Molecular recognition of LprI by a helical minibinder

A surface that mixes aromatic rings, small polar groups and charges poses a problem of balance: a binder must cover the nonpolar patches while supplying partners for the polar atoms it removes from water. The target here, the lysozyme inhibitor LprI N-terminal domain-containing protein from Vitreoscilla, presents such a surface, built mostly from helices. All structures and binding effects described below come from computation, not experiment.

Target sequence: MKQILAAGVLMVATAFAQAQNYNNGEDLSRFVTSEAFGKMSAAELKPIQKKVQAHLDKCVAATVKHLQQDSKSHGVTAAMVQKHYQVWVPYYKTGCEIYAAEHEEEAQSRANLQMRCEVFSQSSFYSNLLAYQHKPLESCQ

Starting binder: SKEEKLIKLEKAVRLIFNGLKLIYFEFQNGKIKDEEEAIEKIKRLLASLPEEERKEFEEIIEEKRELGITPEAINEIYDEMLKKVKEKYS

Predicted starting complex, target first:
Amino acid sequence: MKQILAAGVLMVATAFAQAQNYNNGEDLSRFVTSEAFGKMSAAELKPIQKKVQAHLDKCVAATVKHLQQDSKSHGVTAAMVQKHYQVWVPYYKTGCEIYAAEHEEEAQSRANLQMRCEVFSQSSFYSNLLAYQHKPLESCQ
Amino acid sequence: SKEEKLIKLEKAVRLIFNGLKLIYFEFQNGKIKDEEEAIEKIKRLLASLPEEERKEFEEIIEEKRELGITPEAINEIYDEMLKKVKEKYS
């Protein structure tokens, strides 16, 4: 399917894609590599970060349930994934704080970069969940 | 089986896409200094693939090289890789 459409259709599709970009890993991956994402402020990104975090919570819960029920998990246990996620949430937030401080001196620019880093990190965690699943969970792609 | 190979390769392509995202992010923020270093890192993402798919995917990377290290290039590379896997094993 060609992705190039009339400008008006692209504007509407962009709005719908942004709503979808926060609901699965593939759409989020395309969002965080977009030109628009690179220009977003912390204020614009904060509600997105919260929505994505809630979706990740659900996806981690689904992965944990999958591991509890599937004997083909190859040594990765539900407890391991749950603990990893608990540690990862504060880890990526503090890591992004350091990253933003290393790269931006002005306070607003630093806050913006921190939030872009956080949403980017969330996007990457979907790939970690893929590694724990024998088959990809469709809702968490 | 075809289904098992599709699942394995689709998973690999999605993990490669995550690597592409990281390389783009680091390039945009200056941790990767030029396109040559970025291209080398992109090709390293393919190291764990079977040889047939690795060669096919390297061709896709070379075809998109003229776009530079851009969101357009990253997404087109991912789309073509995923398309090739789905066409071959669906």

The starting binder has 90 residues and no reliably modelled position on the target. Each variant is made from, and compared with, the current lead, the best design up to that point. All mutations are in the binder.

1. With K31H+Y78F, predicted affinity rises, and a defined complex appears. The binder's Phe78, in helix 4, lies against the target's Glu26 and Arg30, while its loop residue His31 grazes the target's His103. Removing the hydroxyl at position 78 may ease packing against those long side chains, but the two mutations are not tested separately. Both are carried forward.

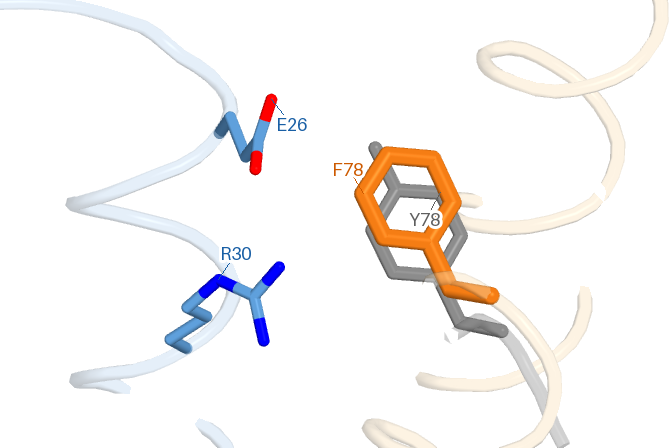
Y78F beside the target's Glu26 and Arg30, with the old side chain gray, the new one orange and target residues blue. In every panel, a dashed line is a polar contact in that particular model; some don't hold up in repeat predictions, and the text doesn't count them.

2. E26D+N75W is predicted to bind worse. In helix 4, Trp75 turns a marginal contact into packing on the target's Met11, Ser29 and Arg30 and a hydrogen bond to Thr33. Asp26, in helix 1, only brushes the target's Tyr99. The binder shifts, gaining hydrogen bonds through its Asn18 but losing the hold of its Ile7 and Lys11 on the target's Lys135 and Leu130, respectively. These losses may outweigh the gains, and the current lead stands.

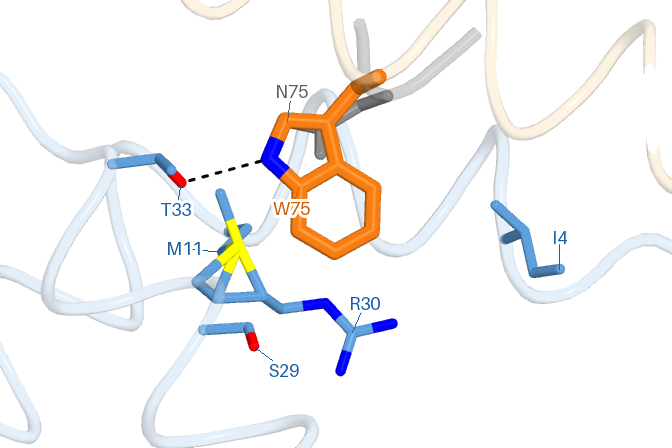
N75W with the target's Ile4, Met11, Ser29, Arg30 and Thr33.

3. R14Y+L82V is a much poorer predicted binder, with no dependable placement. In the current lead, Arg14 of helix 1 forms a salt bridge with the target's Glu26 and rests on Leu130, whereas the binder's Leu82 makes no lasting target contact. Tyrosine cannot supply the charge, which may matter in this arrangement, although the smaller Val82 could also disturb the binder's fold. Neither mutation is kept.

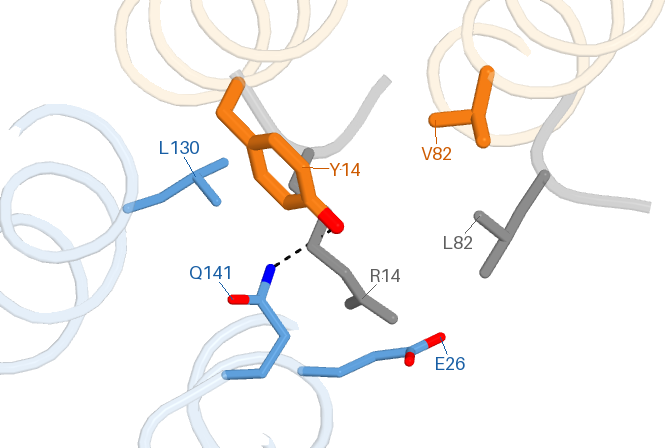
R14Y+L82V with the target's Glu26, Leu130 and Gln141.

4. K11A+R14Y+L22R+N75W makes the modelled interaction stronger. The binder moves again. Ala11 gives up lysine's hydrogen bonds to the target backbone and sits against Ala131, while Tyr14 covers the target's Leu130 and Arg22 takes over leucine's contact with Phe120. Trp75 spans the target's Glu26, Ser29 and Arg30 and hydrogen-bonds to Thr33, and the binder's Asn18 gains polar partners in Ser124, Ser127 and Asn128. Tyr14 and Trp75 both appeared in rejected variants, so their value probably depends on the accompanying mutations. This combination becomes the current lead.

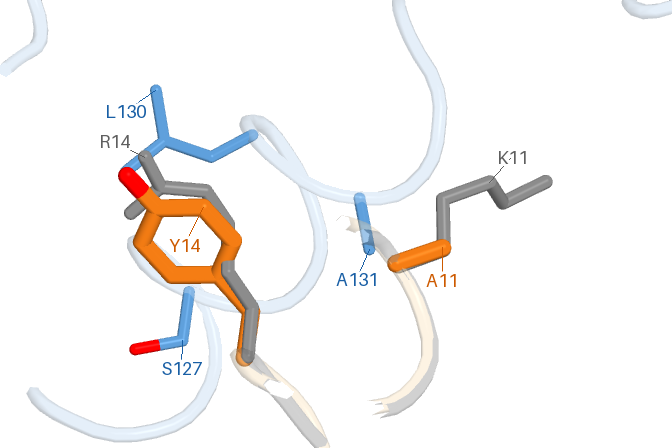
R14Y and K11A with the target's Ser127, Leu130 and Ala131, the old binder laid onto the new pose.

5. Predicted affinity falls steeply with A11L+F25L+E26A+W75Y, and the position of the binder becomes uncertain. In the current lead, Phe25 of helix 1 nestles among the target's Phe37, Tyr99, Arg116, Cys117 and Phe120, an environment suited to an aromatic ring. Leucine may fill it poorly, but the variant also adds bulk opposite Ala131, trims a contact with Tyr99 and replaces the indole at position 75. No single cause can be assigned, and the variant is discarded.

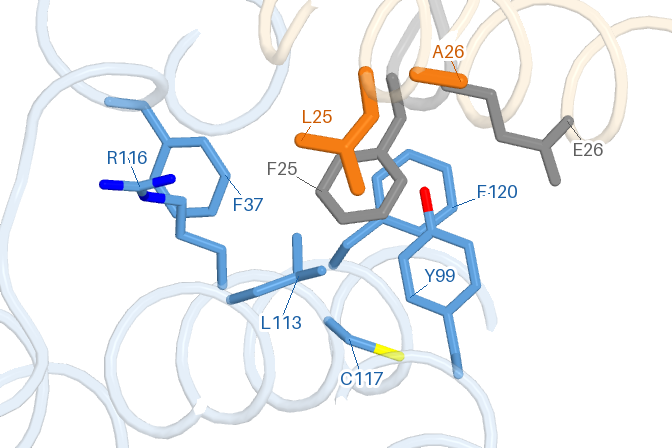
F25L and E26A with the target's Phe37, Tyr99, Leu113, Arg116, Cys117 and Phe120.

6. F17N+H31Q is predicted to bind far worse and yields no reliable complex. The mutations remove the ring of Phe17 from the target's Ser29, and that of His31 from Tyr99 and His103, including a hydrogen bond to Tyr99. Amides offer less nonpolar surface and may not replace this packing. The current lead is unchanged.

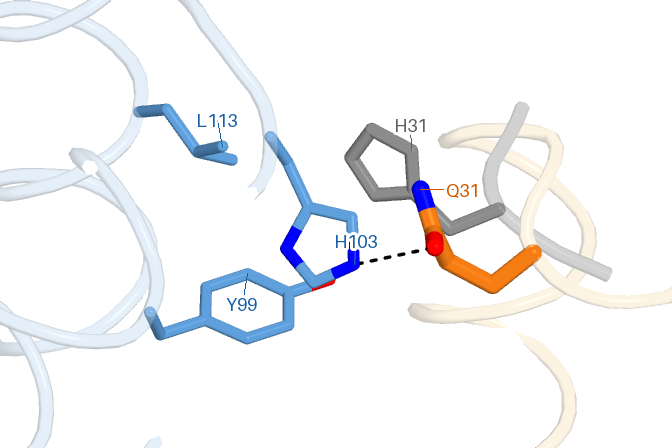
H31Q with the target's Tyr99, His103 and Leu113.

7. The modelled interaction gets much weaker with N18T+E26V. Asn18, midway along helix 1, hydrogen-bonds to the target's Ser124 backbone, Ser127 and Asn128, and threonine retains only the link to Asn128. Its short, branched side chain probably cannot match the reach of the amide. Val26 also has less contact with the target's Tyr99, and the binder's Phe25 and Gln28 lose contacts. Both mutations are dropped.

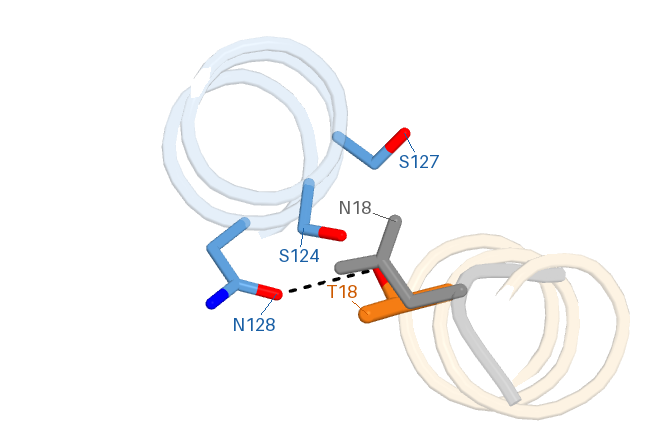
N18T with the target's Ser124, Ser127 and Asn128.

8. R44K+F78Y gives a better predicted binder. Neither position 44, in helix 2, nor position 78, now back to its original tyrosine, touches the target consistently before or after the change. The contacts do not explain the gain. This variant becomes the current lead.

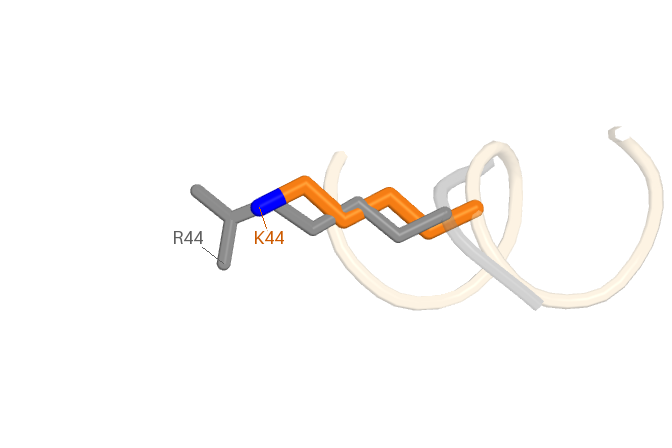
R44K, with no target residue close enough to be drawn.

9. With E26D+H31K, predicted affinity rises. The shorter Asp26 hydrogen-bonds to the target's Tyr99, which glutamate only skimmed. The restored Lys31 gives up histidine's contacts with Tyr99 but stays against His103, and the binder's Asn29 now packs on Tyr99. The carboxylate appears to take over as the tyrosine's polar partner, a role it lacked in the different setting of variant 2. Both mutations are retained.

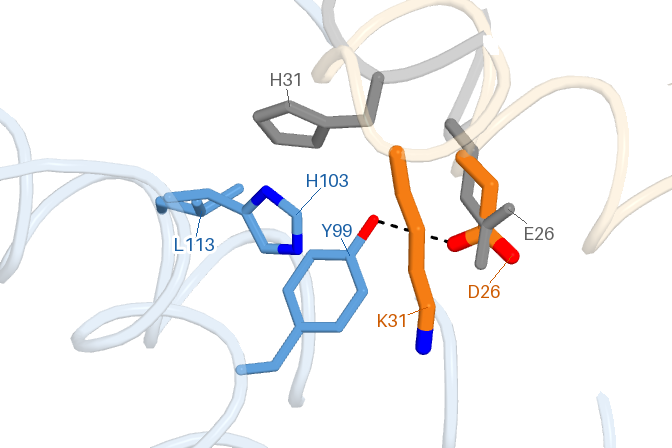
H31K and E26D with the target's Tyr99, His103 and Leu113.

10. F17W+D26N is predicted to bind much worse. Asn26 preserves the hydrogen bond to the target's Tyr99, though without the charge. The bulkier Trp17 makes only glancing contact with Ser29 and Ser127, and the binder's Glu3 and Arg22 lose the target's His134 and Phe120, respectively. The larger ring may unseat helix 1, or the lost charge may matter. The current lead remains.

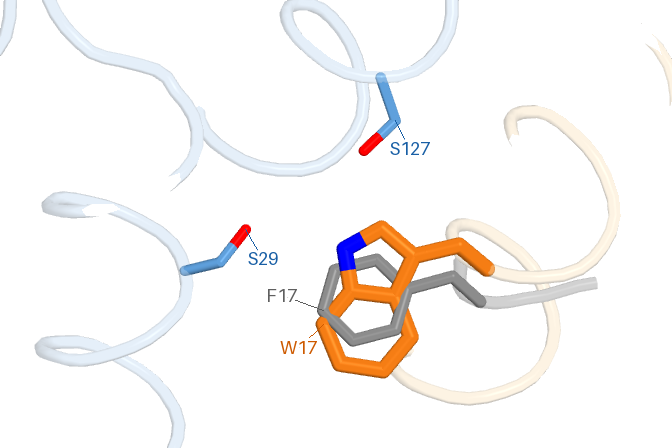
F17W with the target's Ser29 and Ser127.

11. For Y14M+K21N, predicted affinity falls sharply and no trustworthy pose remains. Tyr14 had covered the target's Leu130 and Ala131. Lys21, in helix 1, had packed on Thr33 and Phe120 while hydrogen-bonding to Ser29 and Ser123. Asparagine is probably too short to do both jobs, and methionine lacks tyrosine's flat face. The pair is rejected.

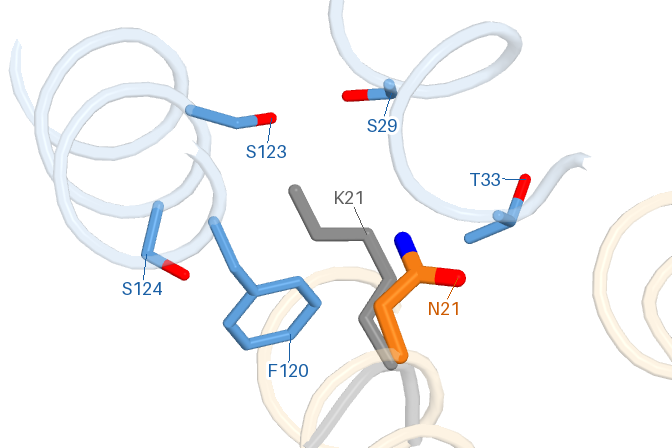
K21N with the target's Ser29, Thr33, Phe120, Ser123 and Ser124.

12. K21Q+N29L makes the modelled interaction far weaker, leaving the binder without a clear placement. Glutamine is longer than asparagine but still lacks lysine's reach and charge toward the target's serines. Leucine at binder position 29 might seem suited to the target's Tyr99 and Leu113, where asparagine packs, but any benefit is hidden in this pairing. Neither mutation is adopted.

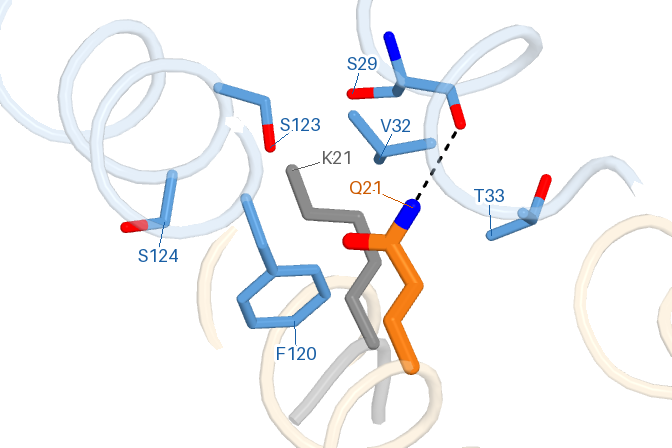
K21Q with the target's Ser29, Val32, Thr33, Phe120, Ser123 and Ser124.

13. F17L+W75S is a far poorer predicted binder. Leu17 leaves the target's Ser29 and only grazes Ser127, and serine at position 75 loses the indole's packing and its hydrogen bond to Thr33. The binder's Glu3 also parts from His134. Removing both rings probably leaves too little cover on the target helix bearing Ser29, and the current lead keeps them.

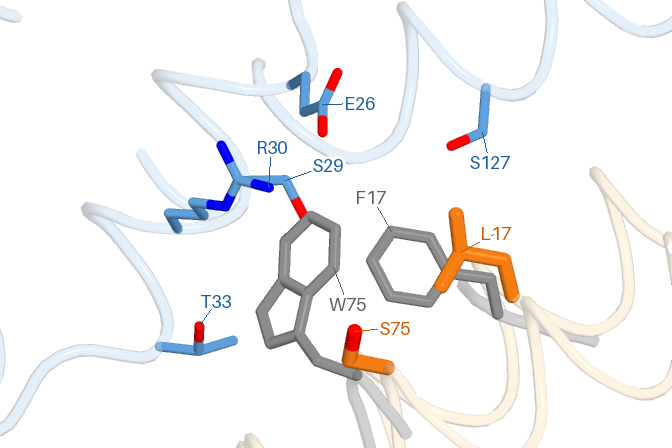
W75S and F17L with the target's Glu26, Ser29, Arg30, Thr33 and Ser127.

14. Predicted affinity falls a long way with K21R+D26S, and the complex is no longer well defined. Arginine keeps the charge at position 21, but its broad guanidinium group may not fit between the target's Ser29 and Ser123. Serine at position 26 may also be too short to reach Tyr99. The variant is set aside.

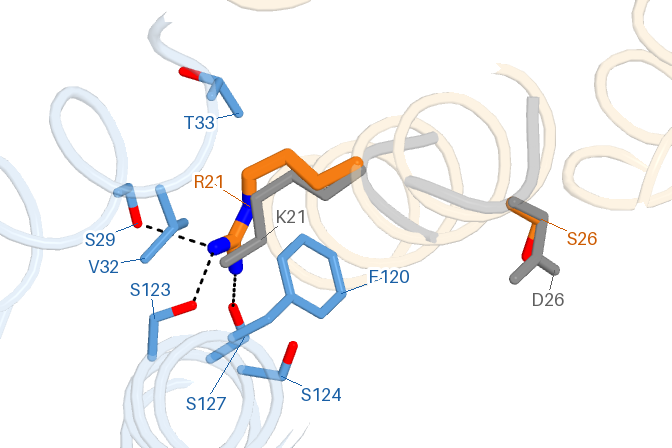
K21R and D26S with the target's Ser29, Val32, Thr33, Phe120, Ser123, Ser124 and Ser127.

15. F17Y+R22L is predicted to bind far worse, with no credible docking position. Tyr17 adds a hydroxyl to the ring that lies on the target's Ser29, where room may be limited. Leu22 removes an arginine resting on Tyr99 and Phe120, rings that can attract a cation. Leucine served at this position in an earlier lead, so any penalty may depend on the pose. The current lead holds.

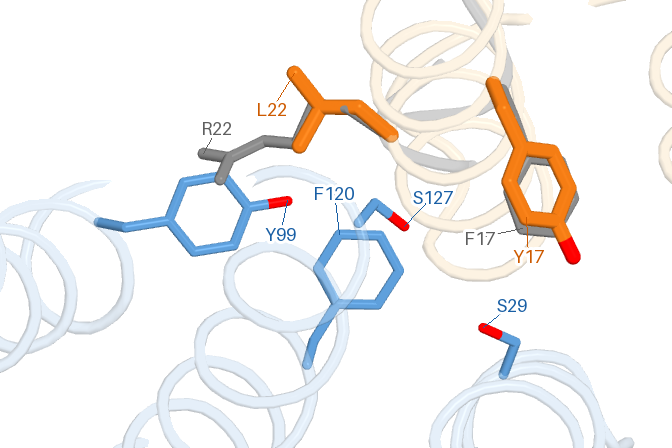
F17Y and R22L with the target's Ser29, Tyr99, Phe120 and Ser127.

16. A11S+W75D makes the modelled interaction much weaker. Ser11 stays against the target's Ala131 and adds a hydrogen bond to its backbone. Asp75, however, makes no lasting contact, even with the target's positively charged Arg30, and the binder's Glu3 loses His134. Loss of the broad indole surface is the likelier cause, and the variant is not kept.

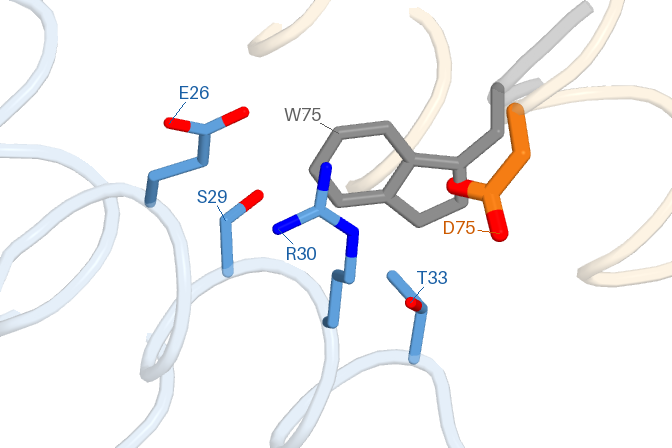
W75D with the target's Glu26, Ser29, Arg30 and Thr33.

The best design overall is variant 9, which differs from the start by K11A+R14Y+L22R+E26D+R44K+N75W. It is predicted to bind far better than the starting binder, through a confidently modelled interface.

Final binder: SKEEKLIKLEAAVYLIFNGLKRIYFDFQNGKIKDEEEAIEKIKKLLASLPEEERKEFEEIIEEKRELGITPEAIWEIYDEMLKKVKEKYS

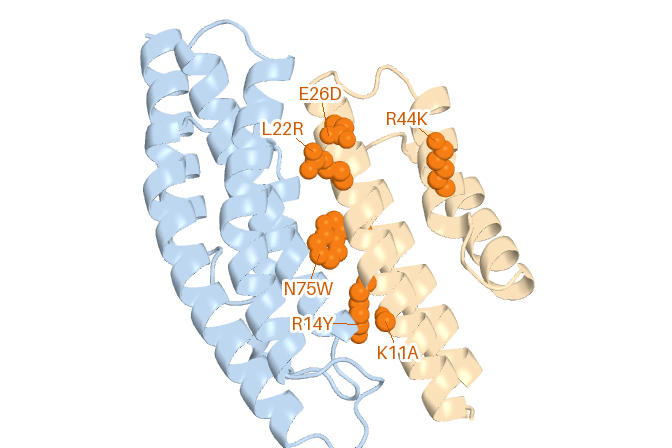
The final complex, with the target pale blue, the binder pale orange and side chains that differ from the start as orange spheres.

The predictions favor a binder that lays helix 1 along the site with interspersed nonpolar and polar side chains. Small Ala11, aromatic Tyr14 and aliphatic Leu15 cover the target's Leu130–Ala131 patch, with Glu3 and Ile7 reaching His134. Phe17 lies on the target's Ser29, and Phe25 sits among Tyr99, Arg116, Cys117 and Phe120. The favored polar groups are the amide of Asn18 for the target's Ser124, Ser127 and Asn128, the long amine of Lys21 for Ser29 and Ser123, and the short carboxylate of Asp26 for Tyr99, which the binder's Arg22 and Asn29 also flank. From helix 4, Trp75 supplies a broad ring over the target's Glu26, Ser29 and Arg30 and a hydrogen bond to Thr33.

In this arrangement, the predictions argue against shrinking the rings at binder positions 25 and 75, shortening Asn18, or replacing Phe17 or Lys21, even with similar residues. Because mutations were always tested in combination, each of these preferences remains an inference.